Mutating a minibinder against peptide-methionine (R)-S-oxide reductase

The target is peptide-methionine (R)-S-oxide reductase from Dikarya.

Target sequence: MGSTASSQQAAPESFPKGMSNSEWRTKLNPEQFRILREKGTEMAGTGKYNKHYPKDGVYTCAGCDSPLYKASTKFDSGCGWPAFFDAIPGAIDRHSDISWGMERIEITCKSCGGHLGHVFKGEGFNNPTNERHCVNSVSINFDKDDAKI

Starting binder sequence: GFFFFNFKGLEGEERYKALLEMRELIKEFYKEAKKSNMSKKKKRRELSKLMMSHDNVQYLIDKYERENQ

Predicted starting complex, target first:
Amino acid sequence: MGSTASSQQAAPESFPKGMSNSEWRTKLNPEQFRILREKGTEMAGTGKYNKHYPKDGVYTCAGCDSPLYKASTKFDSGCGWPAFFDAIPGAIDRHSDISWGMERIEITCKSCGGHLGHVFKGEGFNNPTNERHCVNSVSINFDKDDAKI
Amino acid sequence: GFFFFNFKGLEGEERYKALLEMRELIKEFYKEAKKSNMSKKKKRRELSKLMMSHDNVQYLIDKYERENQ
Repeated sequence: MGSTASSQQAAPESFPKGMSNSEWRTKLNPEQFRILREKGTEMAGTGKYNKHYPKDGVYTCAGCDSPLYKASTKFDSGCGWPAFFDAIPGAIDRHSDISWGMERIEITCKSCGGHLGHVFKGEGFNNPTNERHCVNSVSINFDKDDAKI
Repeated sequence: GFFFFNFKGLEGEERYKALLEMRELIKEFYKEAKKSNMSKKKKRRELSKLMMSHDNVQYLIDKYERENQ
């Protein structure tokens, strides 16, 4: 396991779209499994959504397809990972994460428990929330259909 | 050691050991930054940069461990 994060994945029955790890291994490719289920992080600058700024659409959980972030909340933080200033209401959970002697806030998909990344507060970005949800591209997909509400 | 030289051109176990050393240095830099007298906003940005550097180094450590078990 590449992470000793303070939060552990809850049992599959605790999540509306949860599965066992053996089921996730058949659904997810190895990198998706490492990131979504084992709390890994992709290499900065390598993610397919880093420089992806569509006018409309929704980023969804790569594990369970639940909507997570609207395209309108994505911004360029200059940090090497996709950044959002706000999540779709009810889409994510936040967890205290003190792994490695560092104080962070982990964010996970509320529907399946998949690890998304971390949120940073108070950095002074000019956005409505003063937050940066730093999300792995591997944890998300993009749906250009903007009919969802 | 010299991390600059160790990363450039290094492979295998020597690179892995250098990555482990760099991860420890980043943790020390984090502790020092947290104790510093920087403004609150500057400190938060510096701490987040160190956390991101840690994640990049951890990615490389994890990759080596997966490929060499």

The structures and binding effects described here may be plausible, but all are computed and none is measured.

The first trial changes the binder's methionine 38 to leucine and methionine 52 to aspartate, and the modelled interface improves. Position 38 lies in a loop and makes no lasting contact with the target in either form. On the binder's second helix, Met52 packs against target Cys79 and Trp81, whereas Asp52 keeps only Trp81. The contacts do not explain the gain, although an acid may suit a site close to target Arg132. Both mutations are kept, and this design becomes the reference, the best so far, on which further mutations are made and against which they are judged.

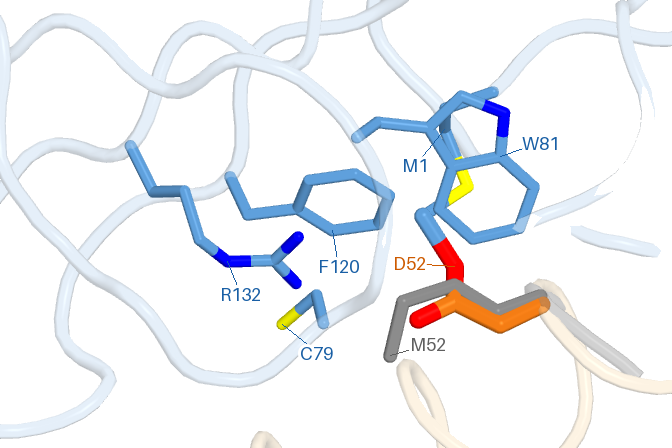
Methionine 52 to aspartate near target Cys79, Trp81 and Arg132, with the old side chain gray, the new one orange and target residues blue. Throughout, dashed lines are the polar contacts of just the one model drawn; a bond that most other predictions lack is treated as absent in the text.

The second trial changes asparagine 56 to alanine and valine 57 to alanine. The modelled interface deteriorates. Binder Asn56 rests on target Met43 and Trp81 and hydrogen-bonds to the backbone of Ala44, while alanine only grazes Ala44 and Trp81. Position 57 stays clear of the target, so the likelier cause is that a methyl group at 56 fills too little space. The reference is unchanged.

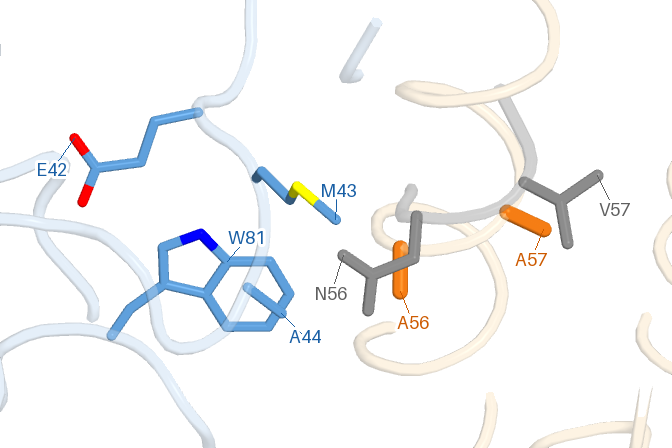
Asparagine 56 to alanine and valine 57 to alanine, with target Met43, Ala44 and Trp81.

With lysine 27 to methionine and methionine 51 to isoleucine, the modelled interface deteriorates sharply. On the binder's first helix, position 27 gives up only a faint contact with target Met102. On the second, Met51 lies against target Met102, Arg104 and Phe120, and isoleucine trades Phe120 for Trp100. A side chain branched next to the backbone may fit here less well than flexible methionine. Neither mutation is kept.

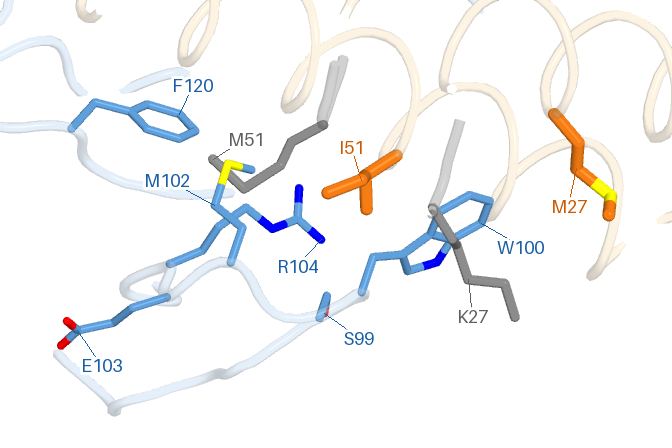
Lysine 27 to methionine and methionine 51 to isoleucine, with target Trp100, Met102, Arg104 and Phe120.

The next trial pairs phenylalanine 3 to alanine with tyrosine 59 to methionine, and the modelled interface deteriorates. Position 3, in a loop, has no stable target contact. Binder Tyr59 spans target Arg34 and Met43, but methionine reaches only Met43. Aromatic rings pack well against arginine, so the missing ring is a plausible cause. Elsewhere the binder gains some contacts with target Trp100 but loses others, including a hydrogen bond to the backbone of Glu123. The reference stands.

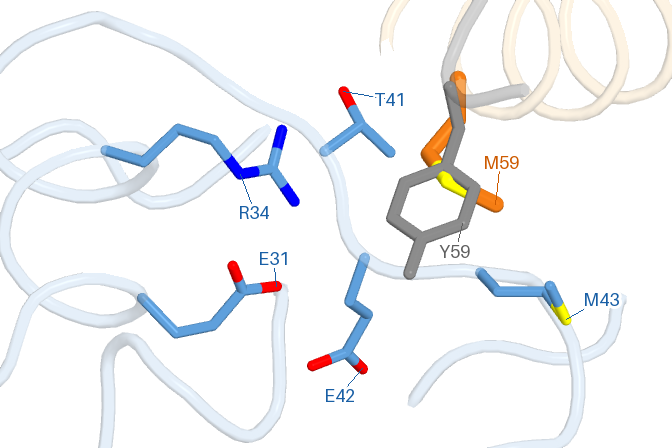
Tyrosine 59 to methionine, with target Arg34 and Met43.

Changing serine 48 to aspartate and aspartate 52 to tryptophan makes the modelled interface deteriorate severely. Binder Ser48 sits against target Phe120 and hydrogen-bonds to Glu123 and Arg132. The variant adopts a different pose, in which Asp48 forms a salt bridge with target Arg34 and Trp52 lies among target Trp81, Arg104, His118, Phe120 and Cys134. An acid facing Glu123, or the bulk of the tryptophan, may have displaced the helix. The new contacts do not make up for the old arrangement, and the pair is discarded.

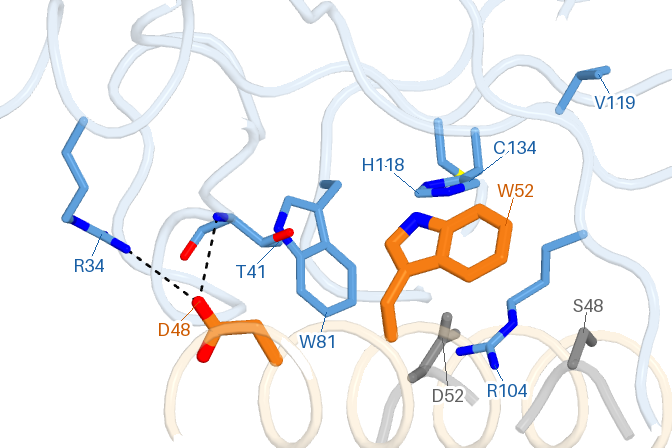
Serine 48 to aspartate and aspartate 52 to tryptophan, with target Arg34, Thr41, Trp81 and Arg104.

When arginine 44 goes to glutamine and aspartate 52 to tyrosine, the modelled interface deteriorates. Binder position 44, early in the second helix, shifts its contact from target Gly122 to Glu123. Tyr52 packs on target Trp81, as the aspartate does. These contacts say little about the loss, but methionine, tryptophan and tyrosine at 52 have each appeared in designs that fare worse than with aspartate, suggesting a preference for a small acid. The reference remains.

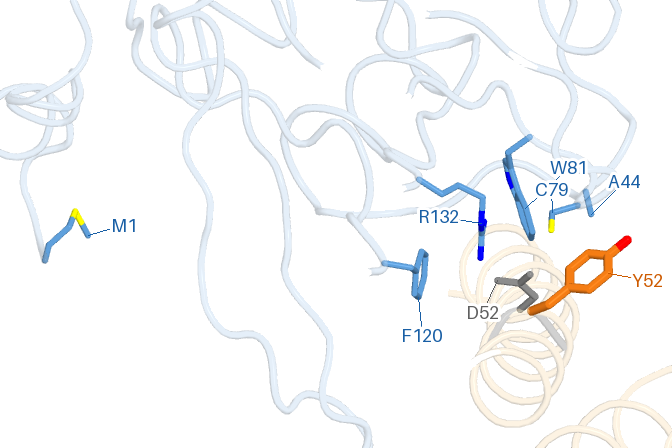
Aspartate 52 to tyrosine, with target Cys79, Trp81 and Arg132.

Arginine 44 to phenylalanine is then combined with tyrosine 59 to leucine, and the deterioration of the modelled interface is large. Binder Phe44 keeps the contact with target Gly122. Leu59, like methionine before it, holds target Met43 but loses Arg34, and binder Asn56 also slips off Met43. Hydrophobic character alone seems insufficient at 59, though the ring at 44 may share the blame. Both mutations are dropped.

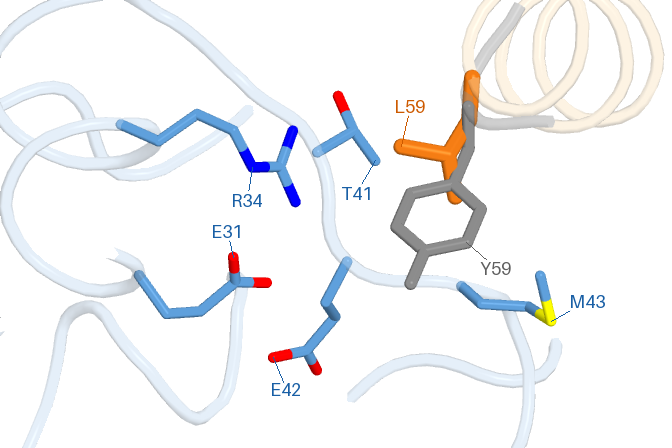
Tyrosine 59 to leucine, with target Arg34 and Met43.

The eighth trial changes aspartate 55 to glycine and tyrosine 59 to valine. The modelled interface deteriorates greatly, and the binder can no longer be placed reliably. In the reference, Asp55 touches target Thr41 and forms a salt bridge with Arg104. Glycine cannot supply that charge and tends to destabilize a helix, while valine is probably too short to replace the tyrosine ring. Neither is carried forward.

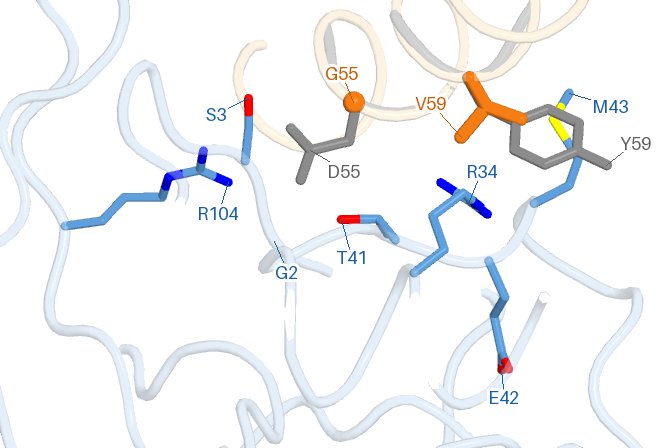
Aspartate 55 to glycine and tyrosine 59 to valine, overlaid on the reference pose, with target Arg34, Thr41, Met43 and Arg104.

With lysine 8 to proline and glutamine 58 to asparagine, the modelled interface improves. Position 8 is in a binder loop with no persistent target contact. Gln58 packs against target Trp100, which the shorter asparagine merely brushes, so the contacts do not account for the result. Proline may stiffen the loop, but the two effects cannot be separated. This design becomes the reference.

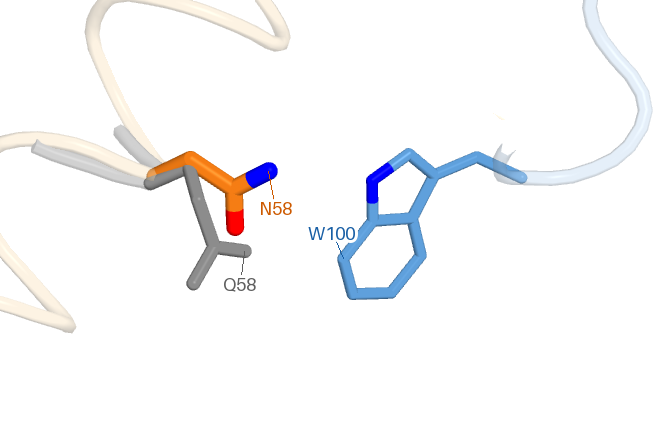
Glutamine 58 to asparagine, with target Trp100.

Methionine 51 to isoleucine is tried again, now with asparagine 56 to alanine, and the modelled interface deteriorates markedly. Binder Ile51 retains the methionine's partners, target Met102, Arg104 and Phe120. Ala56 again loses target Met43 and the hydrogen bond to Ala44. Binder Lys41 also leaves target Glu123, and binder Asp55 leaves target Thr41, which suggests poorer seating along the helix. The reference is retained.

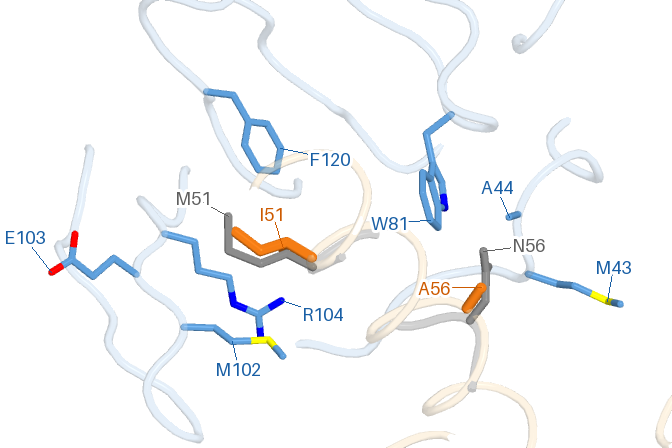
Methionine 51 to isoleucine and asparagine 56 to alanine, with target Met43, Ala44, Trp81, Met102 and Phe120.

In the following trial, leucine 47 to lysine accompanies methionine 51 to isoleucine. The modelled interface deteriorates steeply. Binder Leu47 makes no regular target contact, and lysine only skims target Glu103. Ile51 keeps the same neighbors, yet binder Lys41 and Asn56 lose target Glu123 and Met43, respectively. Isoleucine has now accompanied a large loss alongside three different mutations. It is never tested alone, but its shape is the likely common cause, and Met51 stays, as does Leu47.

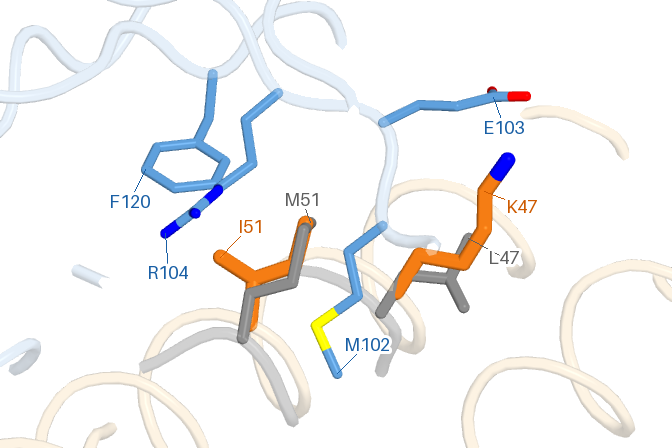
Leucine 47 to lysine and methionine 51 to isoleucine, with target Met102, Glu103, Arg104 and Phe120.

Changing lysine 41 to alanine and arginine 44 to threonine leaves the modelled interface essentially unchanged. Binder Lys41 lies on target Glu123 and Gly124, whereas alanine just reaches Gly122. Thr44 keeps target Gly122 and adds Glu123, perhaps offsetting the loss. Neither positive charge appears essential, even beside a glutamate. With no clear gain, the reference stays.

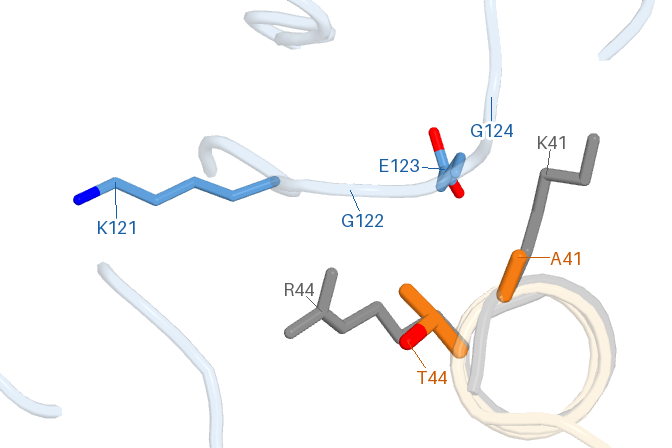
Lysine 41 to alanine and arginine 44 to threonine, with target Gly122, Glu123 and Gly124.

The modelled interface is next tested with arginine 44 to serine and asparagine 56 to glutamine, and it holds about level. Binder Ser44 lightly touches the target loop from Lys121 to Glu123. Gln56 preserves the hydrogen bond to the backbone of target Ala44 but gives up the packing on Met43 and Trp81. Keeping that bond may be why glutamine is tolerated better than alanine. Neither mutation is adopted.

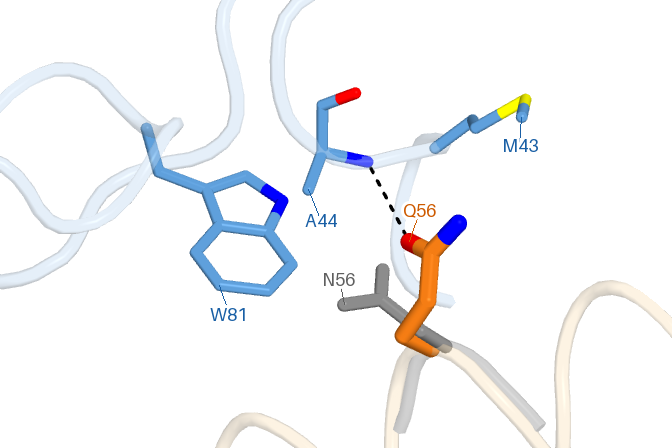
Asparagine 56 to glutamine, with target Met43, Ala44 and Trp81.

After arginine 23 to glutamate and arginine 44 to tyrosine, the modelled interface deteriorates severely, and no dependable pose emerges. In the reference, Arg23 on the first helix rests on target Trp100, and Arg44 on target Gly122. Glutamate would lose the favorable pairing of a cation with an aromatic ring, and tyrosine may be too bulky against the glycine loop. Either could be responsible, and both are set aside.

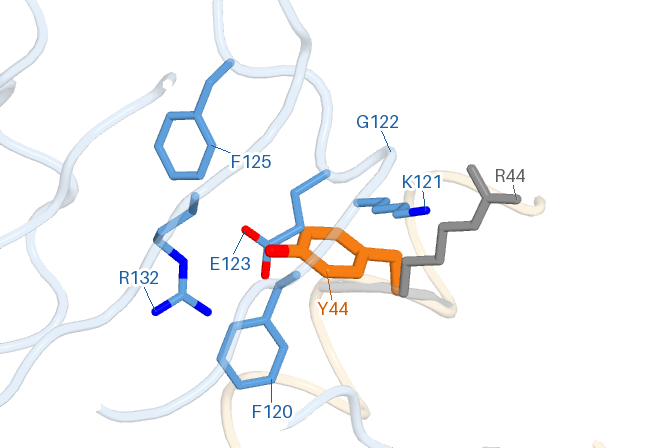
Arginine 44 to tyrosine, overlaid on the reference pose, with target Lys121, Gly122 and Glu123.

The fifteenth trial changes arginine 44 to glutamine and asparagine 56 to valine, and the modelled interface improves. Binder Gln44 covers target Glu123 as well as Gly122. Val56 cannot form the hydrogen bond to target Ala44, but it packs on Met43 and Trp81, nonpolar neighbors that suit it. Nearby, binder Asp55 gains target Trp81 and binder Tyr59 gains target Glu42. Position 56 thus seems able to work through either packing or a hydrogen bond, and alanine offers little of either. The credit cannot be divided, and both mutations enter the reference.

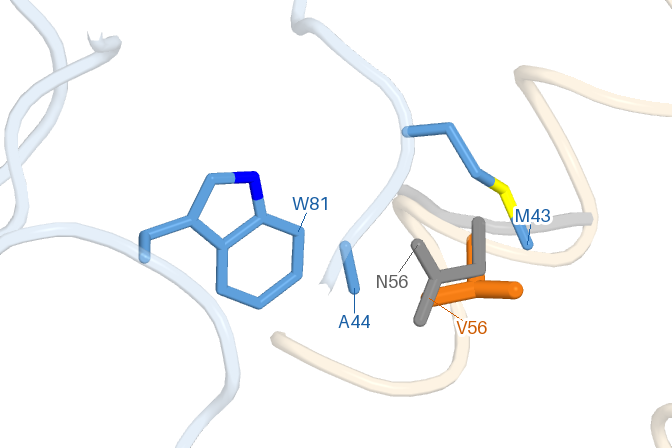
Asparagine 56 to valine, with target Met43, Ala44 and Trp81.

Glutamine 44 to glutamate, together with aspartate 55 to tryptophan, causes the modelled interface to deteriorate greatly, leaving the binder's position uncertain. Tryptophan removes the salt bridge to target Arg104 and probably crowds target Thr41 and Trp81. Binder Glu44 would also bring a negative charge up to target Glu123. The reference is kept.

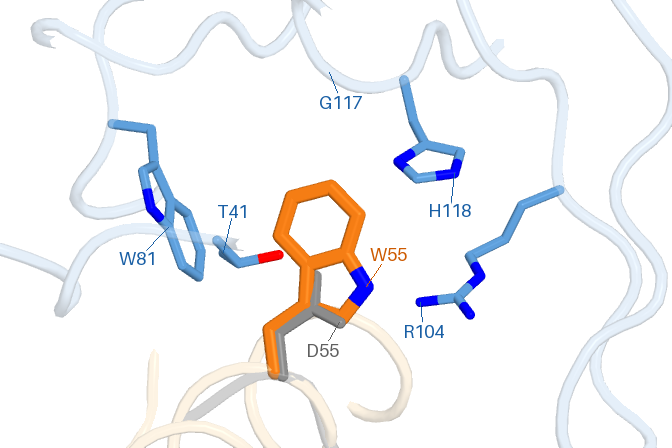
Aspartate 55 to tryptophan, with target Thr41, Trp81 and Arg104.

The next pair is arginine 23 to tyrosine and aspartate 55 to asparagine. The modelled interface deteriorates sharply. Binder Tyr23 still packs on target Trp100 and adds a hydrogen bond to it. Asn55 keeps target Thr41 and Trp81, but the salt bridge with Arg104 becomes a hydrogen bond, and binder Tyr59 loses target Glu42. Since asparagine nearly matches aspartate in shape, the result points to the charge at 55, although losing Arg23 may contribute. The variant is discarded.

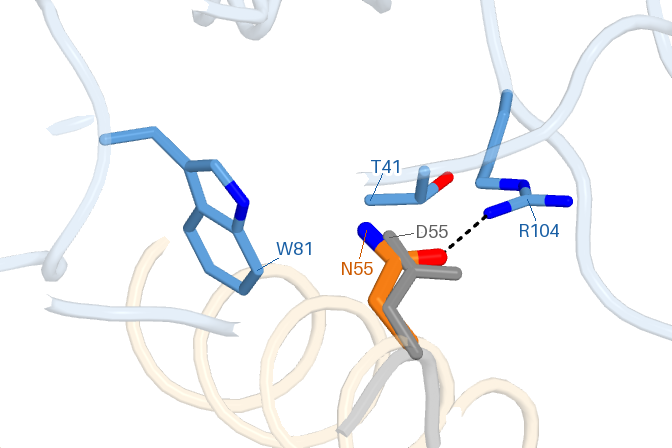
Aspartate 55 to asparagine, with target Thr41, Trp81 and Arg104.

When glutamine 44 becomes histidine and arginine 45 becomes asparagine, the modelled interface deteriorates severely and yields no trustworthy pose. In the reference, Arg45 lies along target Glu123 and hydrogen-bonds to its backbone. Asparagine may be too short to do this, and histidine puts another ring against the target's Gly122 loop. The reference is unchanged.

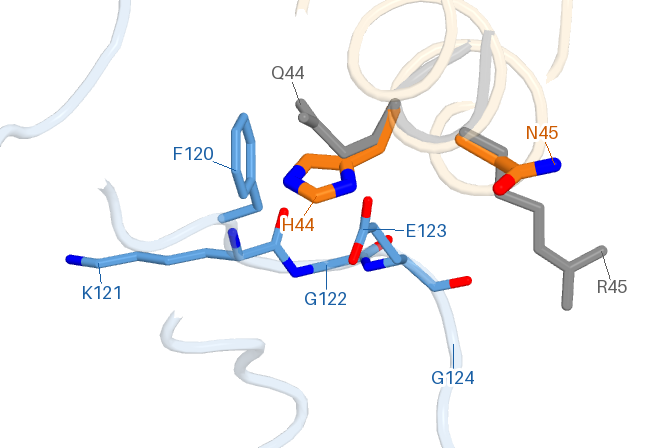
Glutamine 44 to histidine and arginine 45 to asparagine, overlaid on the reference pose, with target Gly122, Glu123 and Gly124.

With isoleucine 26 to glutamate and arginine 45 to phenylalanine, the modelled interface deteriorates greatly, again without a reliable placement. Binder Ile26, on the first helix, makes only slight contact with target Met102, but a charge there could disturb the binder's own packing. The phenylalanine side chain cannot hydrogen-bond to target Glu123. Both replacements of Arg45 accompany a lost pose, suggesting that it helps anchor the helix. Neither mutation is kept.

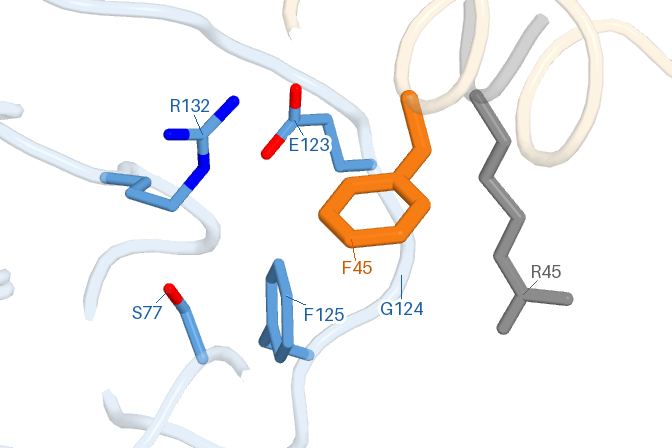
Arginine 45 to phenylalanine, with target Glu123, Gly124 and Phe125.

The best design is therefore the reference from the fifteenth trial. It carries lysine 8 to proline, methionine 38 to leucine, arginine 44 to glutamine, methionine 52 to aspartate, asparagine 56 to valine and glutamine 58 to asparagine. Its modelled interface is greatly improved over the start and is predicted with confidence. In this model, binder Asp52 forms a salt bridge with target Arg132.

Final binder sequence: GFFFFNFPGLEGEERYKALLEMRELIKEFYKEAKKSNLSKKKKQRELSKLMDSHDVVNYLIDKYERENQ

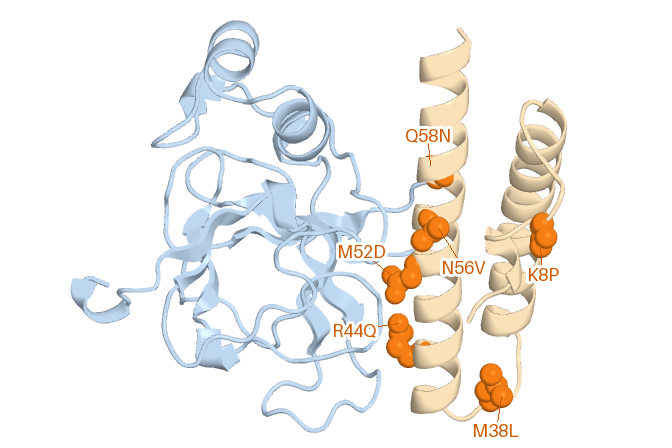
The final complex, with the target pale blue, the binder pale orange and side chains that differ from the start as orange spheres.

The predictions favor a binder whose second helix carries most of the interface, though paired mutations make each preference an inference. They favor aspartates at 52 and 55, facing target Arg132 and Arg104, and a flexible methionine at 51 against target Met102, Arg104 and Phe120. Position 59 is best as tyrosine, spanning target Arg34 and Met43, and valine suits 56 against target Met43 and Trp81. At target Glu123, the models favor Ser48 and Arg45 as hydrogen-bonding partners, with a neutral polar residue such as glutamine at 44. On the first helix, Arg23 against target Trp100 appears worth keeping. Binder Tyr30 and Lys34, which engage target Met102 and Glu103, are untested.

The predictions disfavor rings at 44 and 52, acids at 44 and 48 beside target Glu123, isoleucine at 51 and alanine at 56. Above all, they argue against giving up the arginine at 45, the negative charge at 55 or the tyrosine ring at 59.